Researcher: The target is a Streptococcus transferase, with this sequence: MLGQGTYIAKNVGIITSNHDFQNLAEDQKGKDVIIGKHCRIGMNSVILPGVILGDHTIVGAGAVVTHSFPDGYCIIGGNPARIIKTLDISE

The starting nanobody, numbered sequentially along its chain, is: QVQLVESGGGLVQPRGSLRLSCAASGFTFDDYIVSWYRQAPGKEREMVSTIDIPDGDTNYSDSVKGRFTISRDNAKNTVYLHMNSLKPEDTAVYYCNALSLEANPWGQGTQVTVSS

Structure prediction before any mutation:
């Protein structure tokens, strides 16, 4: 699910399934990834199943997003992705 | 070739000062967040300071706030870390990192040693 005004760069992996190697057929059902409005998802990043990114989240190049940042208004990066900068919501 | 080159590290006495430089080649910092990280032996790499080049916003870890200042010189495509009131616990390899939507290069690091 992608919000209005959101841009996804090249080679982004948005992963909605997770595998249990003992029960692959039963565990192939994924969790939705929810990406809010006006997000920017950088090149070569990977977003894991069930992640929620709030509005105005910027995902830096190469990030591996393993957990949600539902409040948005931030720049995240790294593996695992962490907040690099919070955006000032008063502006 | 996209590169970050750190310089300015060295041996300094406690309460001394150093200025580290991070120069970009093969690209400009125009749309980047540039950060200084440091890693002491046996410890995890930690963020020291950031500067968001488009809007000029800066941030500092609590351990360096008030002693370190990050700045930029856009004409030289260079970011600086001005380190004052240095302590032995500031001894580490300091790394420059730049983050954009397209790339996340790291420098090779420059050693800062604050003698006791």
């Amino acid at each position: 699910m992608l919000g209005q005004g959101t841009y996804i760069a090249k080679n982004v992996g948005i992963i909605t399934s997770n595998h249990d190697f003992q029960n692959l057929a039963e565990d192939q059902k994924g969790k939705d990834v929810i990406i809010g409005k006006h997000c920017r998802i950088g090149m070569n990043s990977v977003i894991l199943p069930g992640v929620i990114l709030g509005d105005h989240t910027i995902v830096g190049a190469g990030a591996v997003v393993t957990h949600s940042f539902p409040d948005g208004y931030c720049i995240i990066g790294g593996n695992p992705a962490r907040i690099i900068k919070t955006l000032d919501i008063s502006e | 070739q996209v590169q970050l080159v750190e310089s300015g590290g060295g041996l300094v006495q406690p309460r001394g000062s150093l200025r580290l430089s991070c120069a970009a080649s093969g690209f400009t910092f125009d749309d980047y967040i540039v950060s200084w990280y440091r890693q002491a032996p046996g410890k995890e790499r930690e963020m020291v300071s950031t500067i968001d080049i488009p809007d000029g916003d800066t941030n500092y870890s609590d351990s360096v706030k008030g002693r370190f200042t990050i700045s930029r010189d856009n004409a030289k495509n260079t970011v600086y870390l001005h380190m004052n009131s240095l302590k032995p616990e500031d001894t580490a390899v300091y790394y420059c990192n730049a983050l954009s939507l397209e790339a996340n290069p790291w420098g090779q690091g420059t050693q800062v040693t604050v003698s006791s």

Modeller: All structures and changes in binding here come from computation, not measurement.

Researcher: What does L99F/E102D do to the binder?

Modeller: Predicted affinity falls sharply. In CDR3, L99 lies against target G60 and E102 against target M43, but the variant has no reliable binding pose. A larger ring or a shorter acid may fit poorly, though their effects cannot be separated. The starting design remains the baseline.

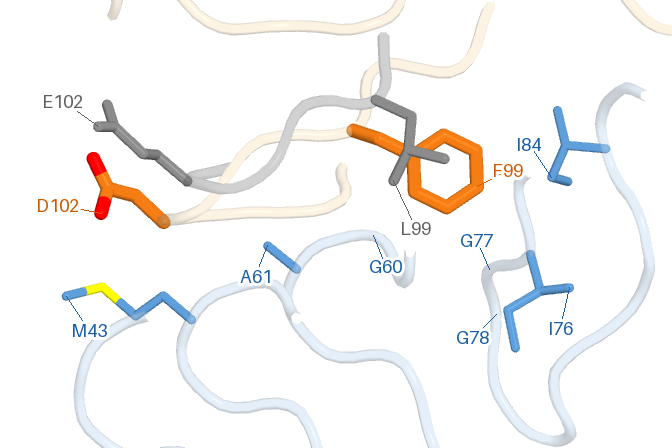
L99F/E102D near target M43, G60 and I84, with old side chains in gray, new ones in orange and target residues in blue. These views use one predicted model apiece and draw its polar contacts as dashes; the discussion ignores those that don't recur across predictions.

Researcher: And T50Y, in CDR2?

Modeller: Predicted affinity rises. Threonine makes no lasting contact, whereas tyrosine reaches target K85, and binder M47 now meets target I84. The ring probably supplies a broad surface for the lysine's hydrocarbon stem. This variant becomes the baseline.

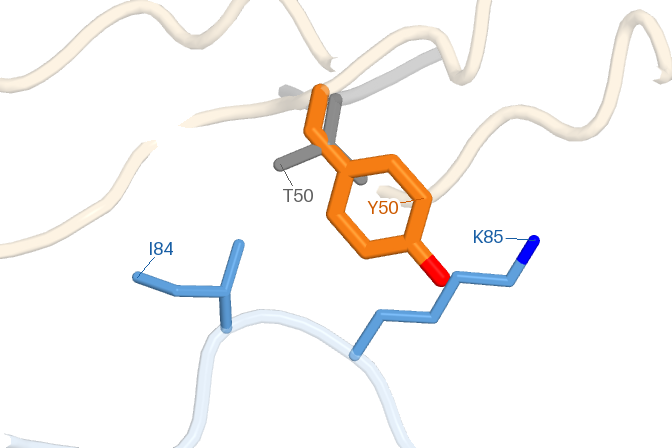
T50Y beside target I84 and K85.

Researcher: What about D55F/L101S?

Modeller: There is a steep fall in predicted affinity, and the placement becomes uncertain. In the baseline, D55 forms a salt bridge with target K85, while L101 rests on target R40 and G42 and shares a backbone hydrogen bond with target M43. Losing the charge or the leucine's nonpolar bulk could be responsible.

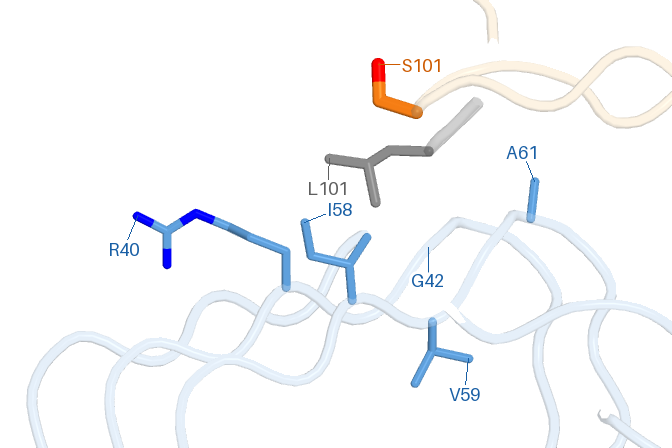
L101S overlaid on the earlier design's pose, near target R40, G42 and I58.

Researcher: How does D55E/L99Q fare?

Modeller: Predicted affinity falls. E55 keeps the charge but only grazes target K85, and binder D57 stops packing against that lysine. Q99 still meets target G60, adding contact with target I84 and a hydrogen bond to the backbone of target A61. Those gains may not repay a looser hold on K85 or the cost of taking a polar amide out of water.

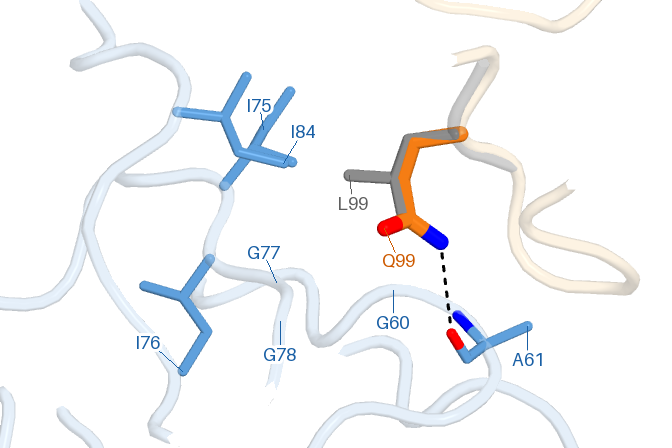
L99Q among target G60, A61, I75 and I84.

Researcher: Suppose the binder carries S35R/D52L.

Modeller: Predicted affinity drops a long way, leaving no dependable pose. S35 in CDR1 only brushes target I84, and arginine may be too large there. Leucine, meanwhile, cannot replace the salt bridge from D52 to target K85. Either could do the damage.

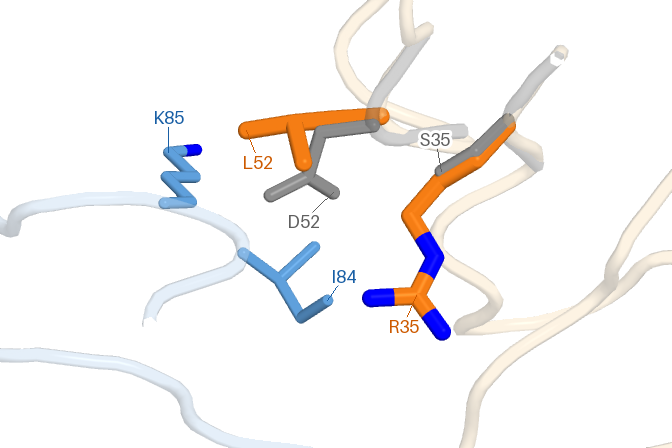
S35R/D52L laid onto the earlier design's pose, beside target I84 and K85.

Researcher: What happens with D31T/I33L/P54R/D55K?

Modeller: Predicted affinity rises, making this the baseline. I33 contacts target I75 and K85, and L33 extends that to target I84. Position 55 trades its salt bridge with target K85 for contact with target E91, while 31 and 54 have no consistent contact before or after.

Elsewhere, binder Y32, D52 and L99 gain packing on target I58, K85 and I75 respectively, while binder M47 and D57 lose theirs on target I84 and K85. Better coverage of the isoleucines is a plausible cause, but no single mutation can take the credit.

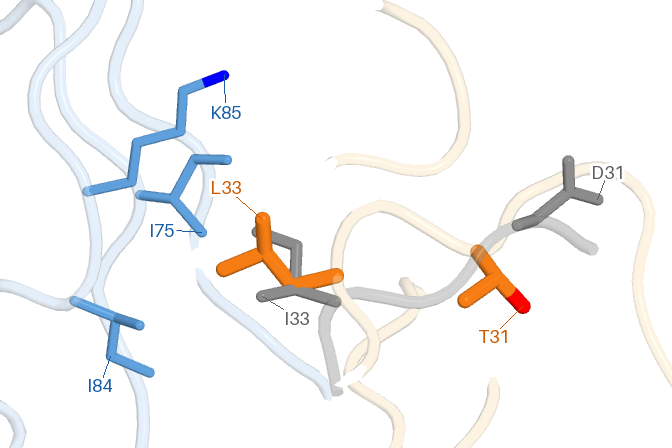
I33L and D31T with target I75, I84 and K85.

Researcher: And N59D/A103V?

Modeller: This pair raises predicted affinity and is carried forward as the baseline. The contacts do not explain why. Binder position 59 has no steady partner either way, and valine at 103 skims target A61 just as alanine does. Binder K55 even moves close to the like charge of target K85.

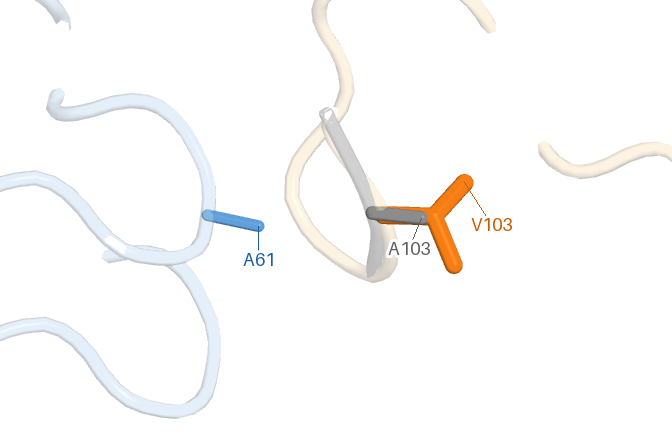
A103V next to target A61.

Researcher: What does L33M/S100K do?

Modeller: Predicted affinity falls heavily, and the binder has no well-defined position. L33 covers target I75, I84 and K85, and S100 pairs its backbone with that of target A61. Flexible methionine may fill the leucine's place less well, or a long, charged lysine may disturb the backbone pairing.

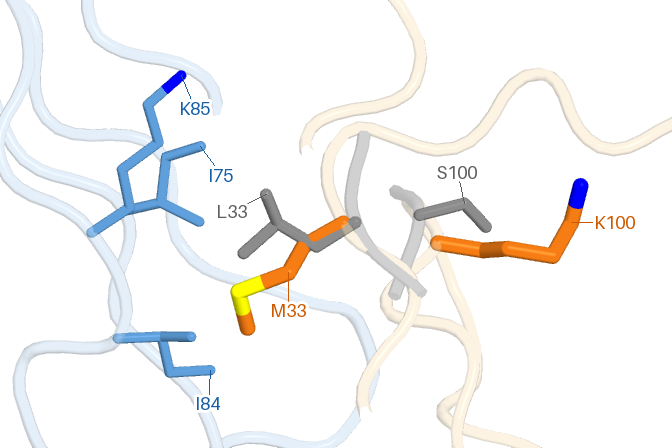
L33M/S100K superimposed on the earlier design's pose, with target I75, I84 and K85.

Researcher: How about Y50Q alone?

Modeller: It lowers predicted affinity. Tyrosine lies across target I84 and K85, whereas glutamine offers a hydrogen bond to the backbone of I84. Binder K55 also leaves the vicinity of target K85. The ring's packing appears to be worth more than the new bond and the eased repulsion together.

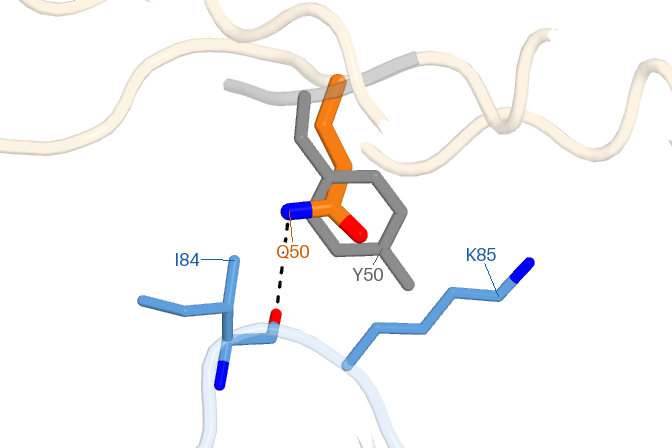
Y50Q alongside target I84 and K85.

Researcher: And Y32T, in CDR1?

Modeller: The fall in predicted affinity is large. Y32 rests on target I58, while threonine makes no stable contact. In CDR3, L99 also loses target I75, and L101 loses the contact it has with target Y7 in the baseline. This suggests that the ring both covers the target and helps position the neighbouring binder loop.

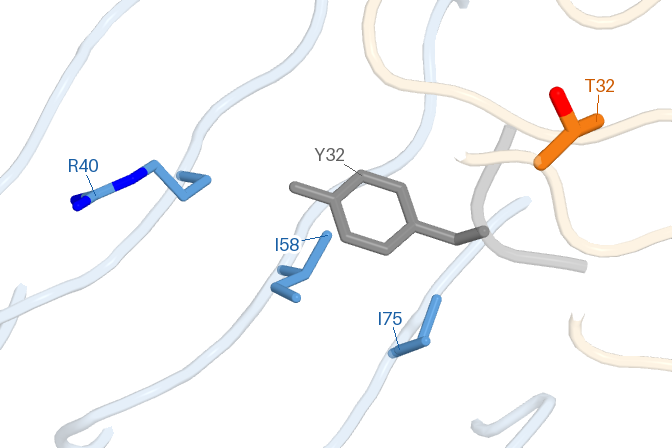
Y32T near target R40, I58 and I75.

Researcher: What comes of D52H/D57W/L101N/V103T?

Modeller: Predicted affinity falls steeply, with no trustworthy pose. The variant removes the aspartates that form salt bridges with target K85, and puts a polar amide where L101 meets target Y7, R40 and G42. V103 has only a glancing contact with target A61 to lose, but the blame cannot be apportioned.

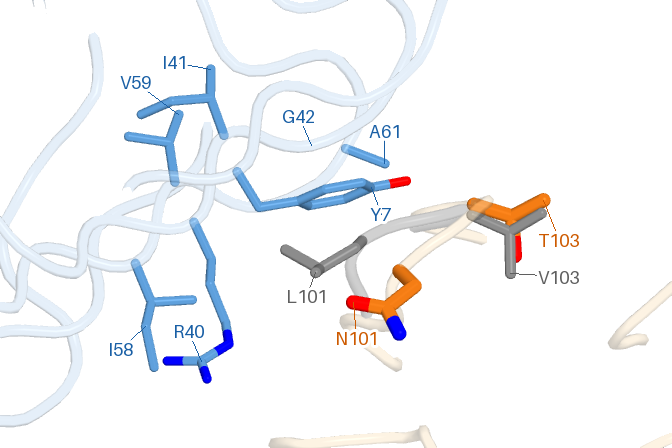
L101N and V103T overlaid on the earlier design's pose, near target Y7, R40, G42 and A61.

Researcher: What about L101P by itself?

Modeller: That mutation brings a sharp fall in predicted affinity and leaves the pose unresolved. Leucine supplies both side-chain packing and a backbone hydrogen bond with target M43. Proline has less reach, restricts the backbone and lacks an amide hydrogen, so it could undermine both roles.

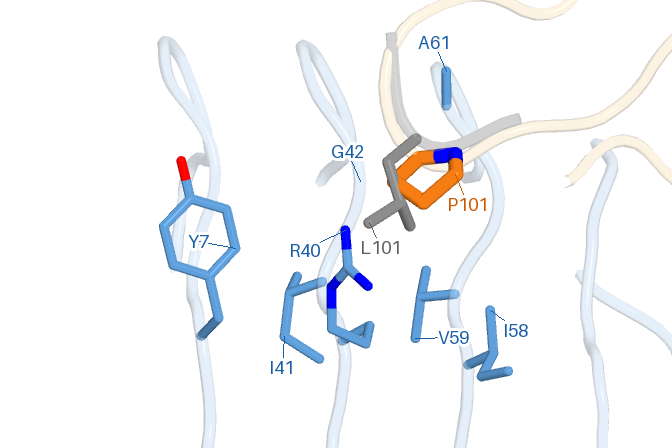
L101P among target Y7, R40, G42 and I58.

Researcher: And L33A?

Modeller: Predicted affinity falls far below the baseline, and no convincing pose emerges. Alanine is nonpolar too, but its methyl group is probably too small to span target I75, I84 and K85 as leucine does.

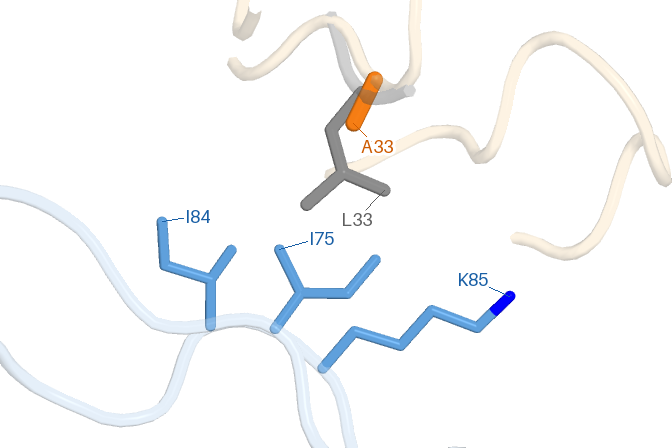
L33A laid onto the earlier design's pose, facing target I75, I84 and K85.

Researcher: How does L33P/D52G compare?

Modeller: It sends predicted affinity down sharply, again without a reliable placement. Proline replaces the leucine on the target's isoleucines, and glycine removes the side chain that packs and pairs with target K85. Both can also alter the binder's backbone, so lost contacts and distorted loops are each possible causes.

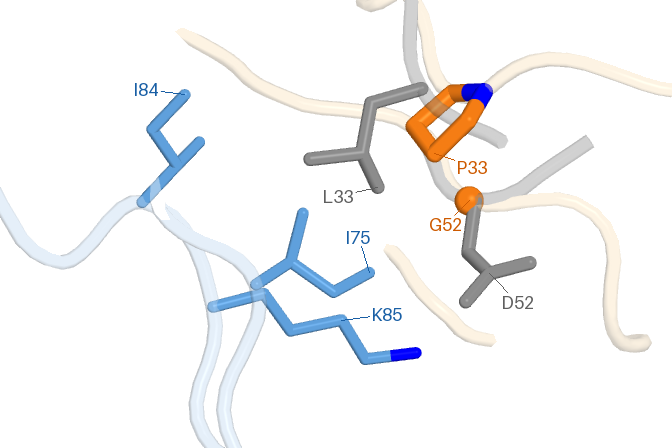
L33P/D52G superimposed on the earlier design's pose, by target I75, I84 and K85.

Researcher: What about F29D/Y50T/K55R/V103A?

Modeller: Predicted affinity is essentially unchanged, and the baseline stays. Position 29 has no regular contact either way, and 103 still brushes target A61, although binder N104 loses its packing there. T50 only skims target I84 and K85, where tyrosine packs. R55 lightly touches target D88 in place of K55's close approach to target K85.

Binder D52 and D57 lose their salt bridges to target K85, but binder D59 forms one. That new partner and reduced repulsion may offset the losses. Tyrosine at 50 thus seems helpful without being indispensable.

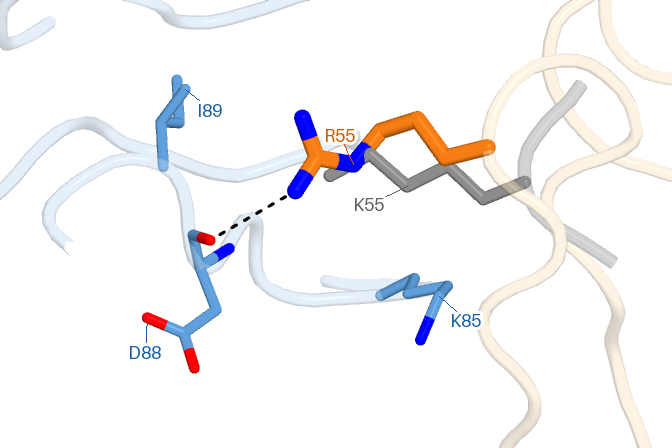
K55R with target K85, D88 and I89.

Researcher: And D57W alone?

Modeller: Predicted affinity falls markedly, and the pose becomes uncertain. Tryptophan cannot make aspartate's salt bridge with target K85. Since the previous variant loses that bridge at no net cost, the trouble may be the large ring, or the loss of a charge without compensation.

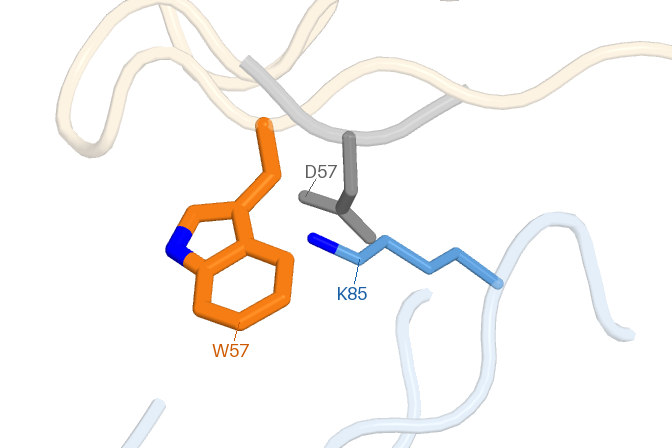
D57W beside target K85.

Researcher: What does S100P/L101V/E102K/N104R do?

Modeller: It causes a large fall in predicted affinity, with no settled pose. In the baseline, S100 and N104 hydrogen-bond to the backbone of target A61, and L101 and E102 engage target M43. Proline may disrupt the backbone pairing, valine shortens the reach toward target Y7 and R40, and the added positive charges may fit poorly. Their separate effects are unknown.

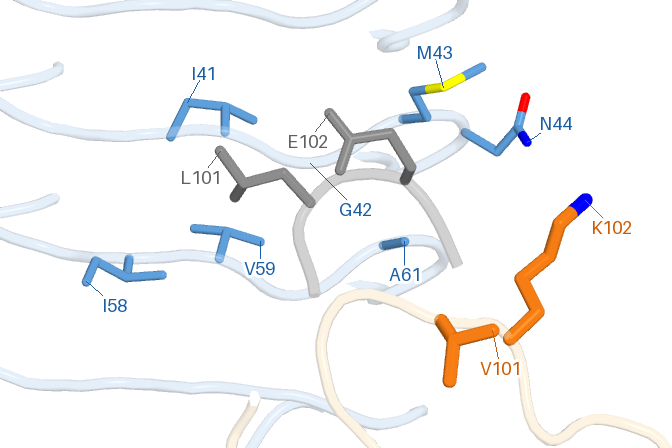
L101V and E102K overlaid on the earlier design's pose, near target G42, M43 and A61.

Researcher: And Y50S/D52T/L99F/L101Y?

Modeller: Predicted affinity falls greatly, and the binder cannot be placed with confidence. CDR2 gives up the ring on target I84 and K85, along with D52's salt bridge. CDR3 gains rings where L99 meets target G60 and I75 and where L101 meets target Y7, R40 and G42. Lost contacts in one loop and crowding in the other could both contribute.

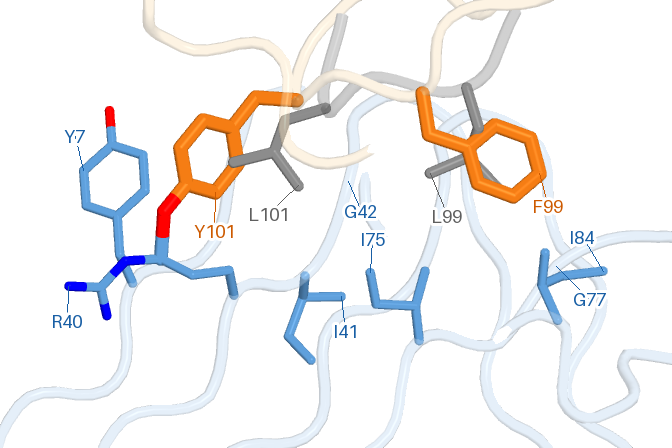
L101Y and L99F among target Y7, R40, G42, I75 and I84.

Researcher: Which design is best overall?

Modeller: The one carrying D31T/I33L/T50Y/P54R/D55K/N59D/A103V. Its predicted affinity is far above that of the start, and its interface is modelled with confidence.

Its sequence is: QVQLVESGGGLVQPRGSLRLSCAASGFTFDTYLVSWYRQAPGKEREMVSYIDIRKGDTDYSDSVKGRFTISRDNAKNTVYLHMNSLKPEDTAVYYCNALSLEVNPWGQGTQVTVSS

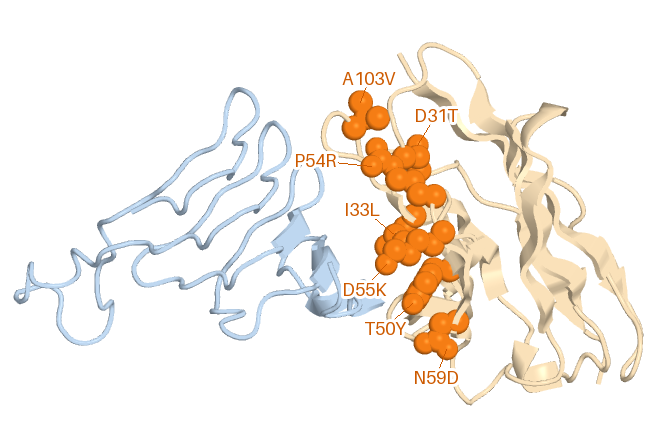
The whole final complex, with the target in pale blue, the binder in pale orange and side chains that differ from the start as orange spheres.

Researcher: What does this target want from a binder?

Modeller: The predictions favor nonpolar cover for the target's strand residues I58, I75 and I84, supplied by a ring at binder position 32, leucines at 33 and 99, and preferably tyrosine at 50. Target K85 is best met by packing along its stem and nearby acids, here binder D52 and D57. An acid at binder position 55 is not required.

On the target's loops, the predictions favor keeping CDR3's backbone hydrogen bonds, from S100 to target A61 and from L101 to target M43. Leucine at 101 also covers target Y7, R40 and G42, supported by binder E102 on target M43 and binder N104 on target A61.

The clearest things to avoid are shrinking binder position 32 or 33, proline at 101, tryptophan at 57 and trading the ring at 50 for glutamine. Replacing D52 or L99 also goes with lower predicted affinity, though that evidence comes only from combined mutations.